# Fitting an antibody to a histidine triad protein

How does an antibody grip a surface where charged side chains, oily side chains and exposed backbone lie close together? Covering the oily groups releases water favorably, but burying polar groups is costly unless they find new partners. A largely looped site on the histidine triad nucleotide-binding protein of Nakamurella antarctica poses this problem.

The target sequence: MSVEEREFCVFCAIAAGDLPADIVSRSDDVLAFRDLAPKAPTHILLIPTEHYANAAELACARPATAAQLISMAASIAAEEGVGDGYRLIFNTGEKGGQTVFHAHLHLLAGRGMPGF

Our starting antibody Fv: VH: QVQLQQSDAELVKPGASVKISCKASGYGSNKFKMHWAKQKPEQGLEWIGYIKPKDGDTKYNEKFKGKATLTADKSSSTAYMQLNSLTSEDSAVYFCKRGKLAHWGQGTTLTVSS VL: DIQMTQSPASLSVSVGETVTITCRASENINNRLAWYQQKQGKSPQLLVYAASNLLDGVPSRFSGSGSGTQYSLKINSLQSEDFGSYYCQHYGSSSLTFGGGTRLEIK

Numbering runs sequentially along each chain and follows no antibody scheme. The structures here are computed, so read every effect on binding as a prediction rather than a measurement.

## Round 1

How would you characterize the impact of heavy-chain K100Y with light-chain N28Y on the bound state? Its predicted stability is about the same, so we keep the starting design.

In CDR-H3, heavy-chain Lys100 rests against target Asp18 and hydrogen-bonds to it through its own backbone. Tyrosine keeps that bond, which needs no particular side chain, but leans on target Phe8 in a changed pose. Light-chain position 28 makes no lasting contact either way.

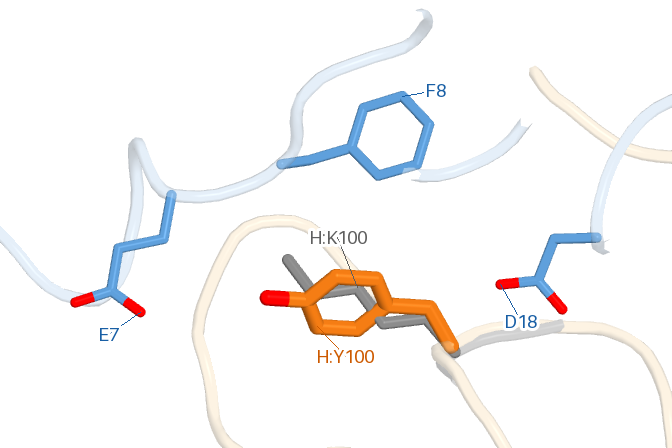
Heavy-chain K100Y near target Glu7, Phe8 and Asp18 (blue), with the old binder overlaid on the new pose, the old side chain gray and the new orange. The close-ups each come from a single predicted structure, whose polar contacts are dashed; the text goes by what most predictions agree on, which may be fewer bonds.

## Round 2

Is heavy-chain K100R/L101K a tighter or looser binder than the best design so far? Looser, by prediction.

Heavy-chain Lys100 touches target Asp18, while its neighbor Leu101 covers target Asp18 and Leu19. The variant cannot be placed reliably. Putting lysine's charge against a hydrophobic leucine may be costly, though the two mutations are not separated.

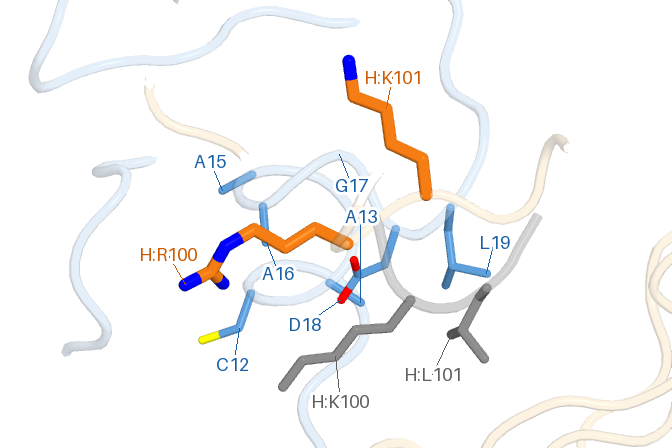
Heavy-chain K100R/L101K overlaid on the earlier pose, near target Gly17, Asp18 and Leu19.

## Round 3

Is heavy-chain G28I with light-chain L55T expected to enhance or reduce affinity? It is expected to reduce it.

Heavy-chain Gly28 has no regular partner, but light-chain Leu55 in CDR-L2 lies against target Pro20. Smaller, more polar threonine may cover that ring poorly, although we have no dependable pose to check.

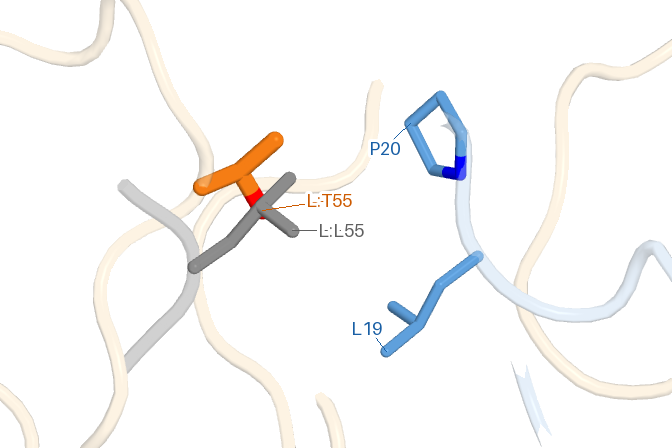
Light-chain L55T beside target Leu19 and Pro20.

## Round 4

What does heavy-chain K31N with light-chain L55V do to the bound state? It is predicted to destabilize it.

Heavy-chain Lys31 in CDR-H1 sits near the like charge of target Arg26 but forms a salt bridge with target Asp28. Neutral asparagine would remove repulsion and attraction together, while valine shortens the side chain facing target Pro20. The new pose is uncertain, and either mutation could be responsible.

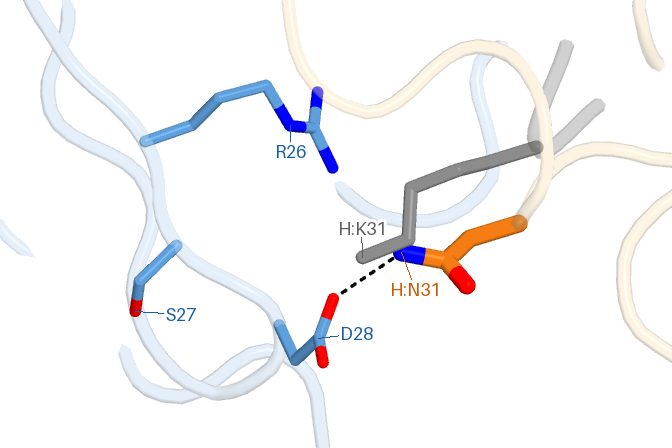
Heavy-chain K31N beside target Arg26, Ser27 and Asp28.

## Round 5

Does heavy-chain L101Q with light-chain N53R bind more tightly or loosely than the best design so far? More loosely, the modeling suggests.

Light-chain Asn53 only grazes target Phe8, whereas heavy-chain Leu101 rests on target Asp18 and Leu19. No clear pose emerges. As in round 2, a polar replacement may suit this spot poorly.

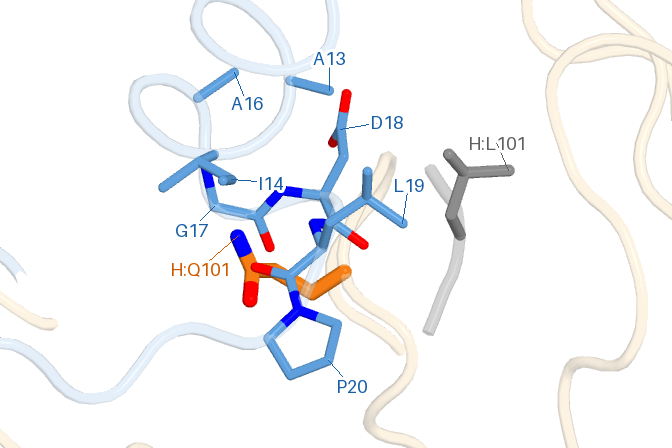
Heavy-chain L101Q overlaid on the earlier pose, near target Asp18, Leu19 and Pro20.

## Round 6

Should we expect light-chain Y49N/D56K to raise or lower affinity? We should expect it to fall.

Light-chain Tyr49, a framework residue, spans target Phe8, Val10 and Leu19, and light-chain Asp56 touches target Leu36. Asparagine probably cannot replace a ring over that hydrophobic patch, but the charge reversal may also matter, and the variant's placement is unresolved.

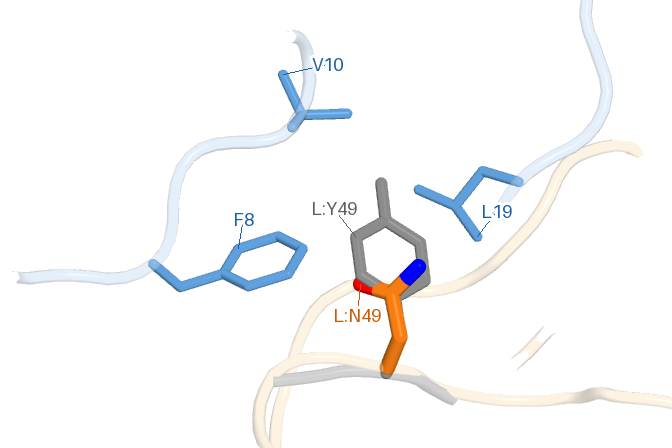
Light-chain Y49N overlaid on the earlier pose, near target Phe8, Val10 and Leu19.

## Round 7

How does the bound state respond to heavy-chain Y27N with light-chain R32Y? It is stabilized in the prediction, and this becomes the best design so far.

In CDR-L1, light-chain Tyr32 trades arginine's salt bridge with target Glu4 for packing against it, still touching target Phe8 and hydrogen-bonding to the backbone of target Arg6. A ring tipped with a hydroxyl plausibly suits this mixed surface.

Heavy-chain Asn27 loses target Ile23 and merely brushes Arg26. Elsewhere, heavy-chain Lys54 gains a salt bridge to target Asp28, and light-chain Ile2 meets target Val3. Both mutations go forward, their separate effects unknown.

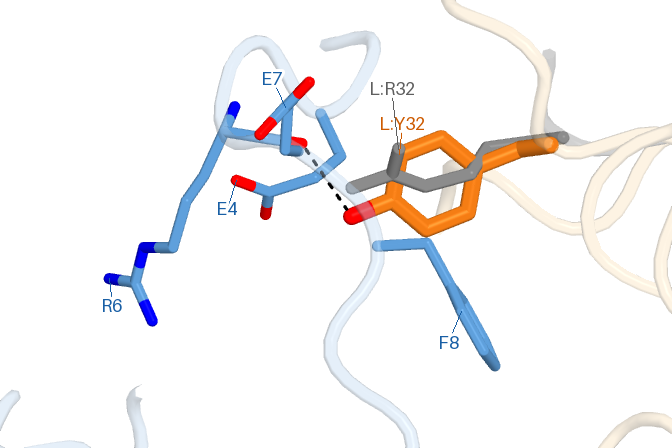
Light-chain R32Y among target Glu4, Arg6, Glu7 and Phe8.

## Round 8

Against the best design so far, is heavy-chain K100R/H103Y tighter or looser? It is predicted to be tighter, and both mutations are carried forward.

Heavy-chain Arg100 keeps lysine's contacts with target Asp18 and adds a salt bridge. Where histidine touches target Pro20, heavy-chain Tyr103 also reaches Asp18 and Leu19. Light-chain Tyr32 gains a hydrogen bond to the backbone of target Glu7. Charge pairing and broader coverage could both contribute.

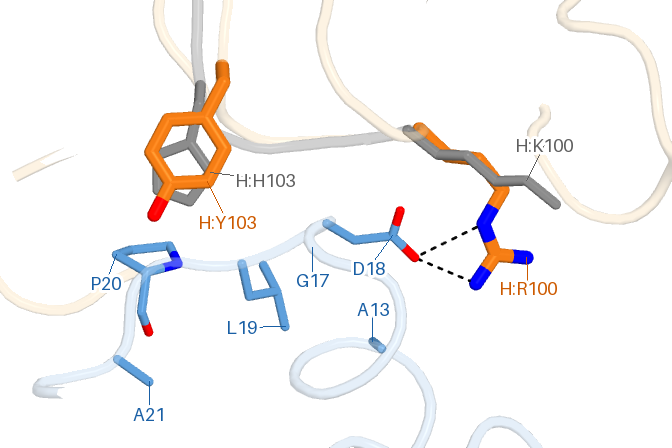
Heavy-chain K100R/H103Y around target Asp18, Leu19 and Pro20.

## Round 9

Is heavy-chain L101F/A102L likely to enhance or reduce affinity? A large reduction is expected.

Heavy-chain Ala102 bonds backbone to backbone with target Asp18, right beside the packing of heavy-chain Leu101. Such a bond demands a close approach, which added bulk may obstruct. Without a trustworthy pose, crowding remains an inference.

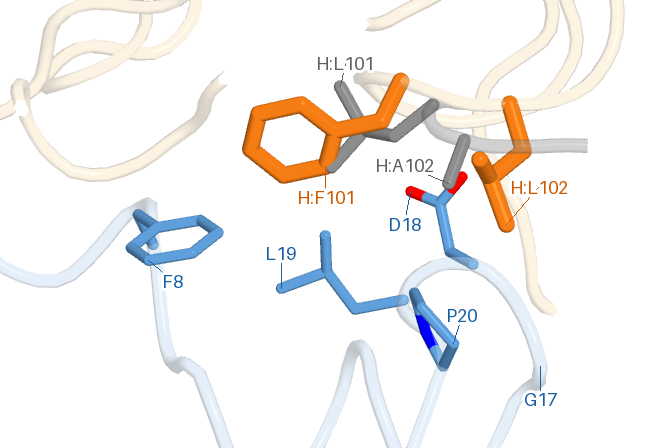
Heavy-chain L101F/A102L near target Phe8, Asp18 and Leu19.

## Round 10

What is the impact of heavy-chain R100K with light-chain S95P on the bound state? Its computed stability is essentially unaltered, and neither mutation is kept.

Lysine now makes the same contacts with target Asp18 as arginine, salt bridge included. Light-chain Pro95 gives up a faint touch on target Met1, and other contacts come and go. Arginine itself therefore seems dispensable here.

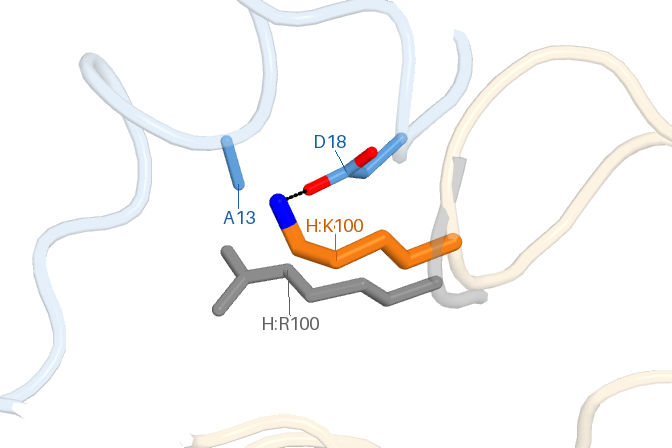
Heavy-chain R100K beside target Ala13 and Asp18.

## Round 11

Is heavy-chain R100S with light-chain S94V tighter or looser than the best design so far? Far looser, by prediction.

Light-chain Ser94 scarcely meets target Met1, so suspicion falls on heavy-chain Arg100 and its hold on target Asp18, though no convincing pose confirms this. Since tyrosine is tolerated in round 1, serine's small size may matter as much as its missing charge.

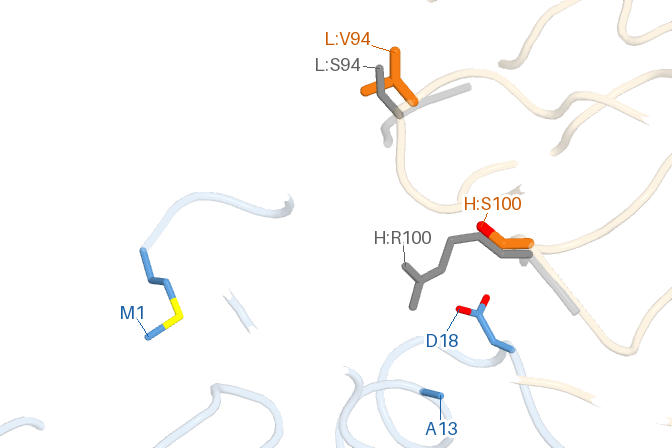
Heavy-chain R100S and light-chain S94V with target Met1, Ala13 and Asp18.

## Round 12

Would heavy-chain R98A with light-chain S94F enhance or reduce affinity? It is expected to reduce it sharply.

Heavy-chain Arg98 hydrogen-bonds to the backbone of target Gly17, which alanine's methyl group cannot do. The variant finds no definite pose. Notice, however, that this round and the previous one both make light-chain Ser94 hydrophobic, so that position may matter despite its slight contact.

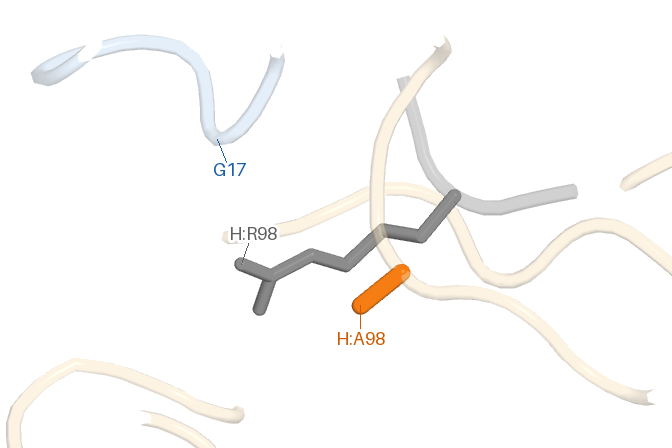
Heavy-chain R98A beside target Gly17.

## Round 13

How would you describe the effect of heavy-chain N27Y/G28T on the bound state? The modeled complex is stabilized, giving a new best design so far.

Where asparagine only brushes target Arg26, the restored heavy-chain Tyr27 lies across target Ile23, Arg26 and Leu31. Heavy-chain Thr28 adds a backbone hydrogen bond to target Arg26 that glycine lacks, perhaps by steadying CDR-H1. Heavy-chain Lys31 no longer crowds that arginine's charge, and heavy-chain Leu101 reaches target Phe8, although the heavy-chain Lys54 salt bridge disappears. A mutation carried forward in a pair can be worth revisiting.

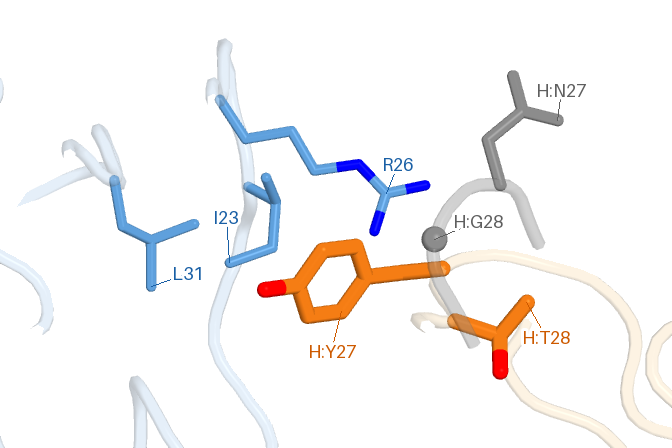
Heavy-chain N27Y/G28T near target Ile23, Arg26 and Leu31, with the old binder overlaid on the new pose.

## Round 14

Does heavy-chain Y27I with light-chain N28W hold more tightly or loosely than the best design so far? Much more loosely, the prediction says.

Heavy-chain Ile27 loses the ring's contacts with target Ile23, Arg26 and Leu31. The heavy-chain Thr28 hydrogen bond goes too, and heavy-chain Phe32 leaves target Ala16 and Gly17. Light-chain position 28 just skims target Val3 before and after. Hydrophobicity alone appears insufficient without tyrosine's reach and flat face.

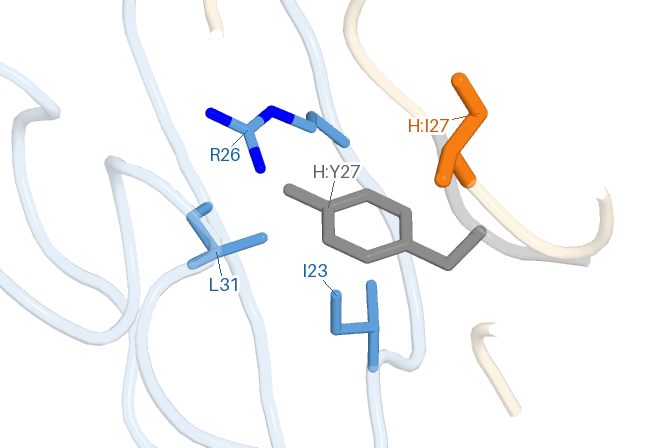
Heavy-chain Y27I near target Ile23, Arg26 and Leu31.

## Round 15

Is heavy-chain G99N with light-chain Y49F expected to strengthen or weaken binding? It is expected to weaken it greatly.

Heavy-chain Gly99 hardly touches target Asp18, whereas asparagine hydrogen-bonds to the backbone of target Ala16. Yet light-chain Phe49 loses target Val10 while keeping Phe8 and Leu19. Despite some gains elsewhere, the heavy-chain Thr28 bond and heavy-chain Leu101's contact with target Phe8 also vanish. A new hydrogen bond may not repay the rearrangement around it.

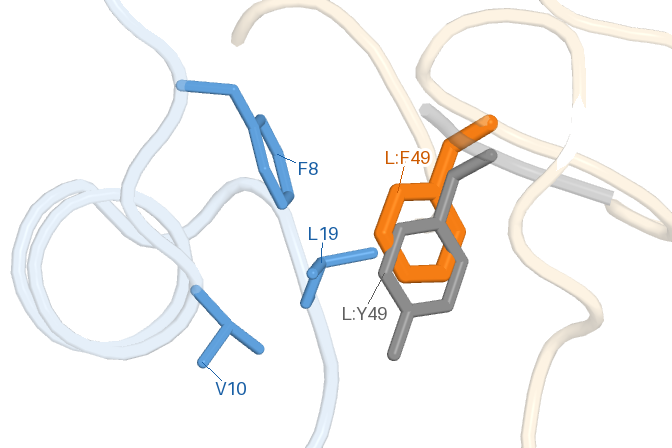
Light-chain Y49F beside target Phe8, Val10 and Leu19.

## What does this target want?

The best design overall comes from round 13 and is predicted to bind far better than the start, with a confidently modeled interface. It carries heavy-chain G28T/K100R/H103Y and light-chain R32Y.

Its sequence: VH: QVQLQQSDAELVKPGASVKISCKASGYTSNKFKMHWAKQKPEQGLEWIGYIKPKDGDTKYNEKFKGKATLTADKSSSTAYMQLNSLTSEDSAVYFCKRGRLAYWGQGTTLTVSS VL: DIQMTQSPASLSVSVGETVTITCRASENINNYLAWYQQKQGKSPQLLVYAASNLLDGVPSRFSGSGSGTQYSLKINSLQSEDFGSYYCQHYGSSSLTFGGGTRLEIK

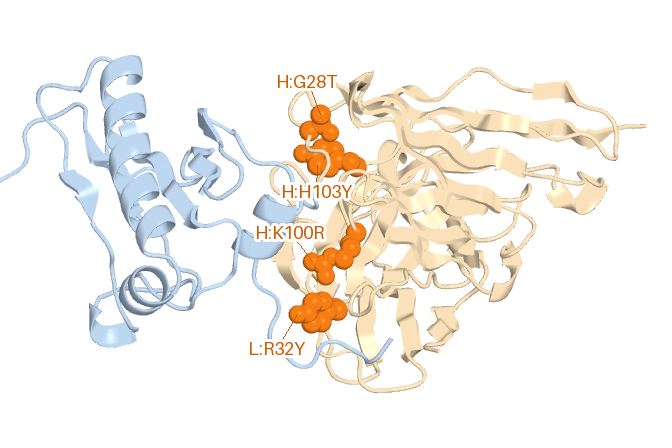
The final complex, with the target pale blue, the binder pale orange and side chains that differ from the start as orange spheres.

The predictions favor a CDR-H3 fitted closely to the target's Gly17 to Pro20 loop. On the heavy chain, that means Arg98 bonding to target backbone, a long positive side chain at 100 pairing with target Asp18, leucine at 101, a small residue at 102 and tyrosine at 103.

They also favor tyrosines on the surrounding patches: heavy-chain 27, with Thr28 alongside, over target Ile23, Arg26 and Leu31; light-chain 32 over target Glu4 and Phe8; and light-chain 49 over target Phe8, Val10 and Leu19. Light-chain Leu55 covers target Pro20.

Because the mutations come in pairs, the warnings are tentative. The predictions discourage polar residues at heavy-chain 101, added bulk at heavy-chain 99, 101 and 102, and short side chains at heavy-chain 98 and 100 or light-chain 49 and 55.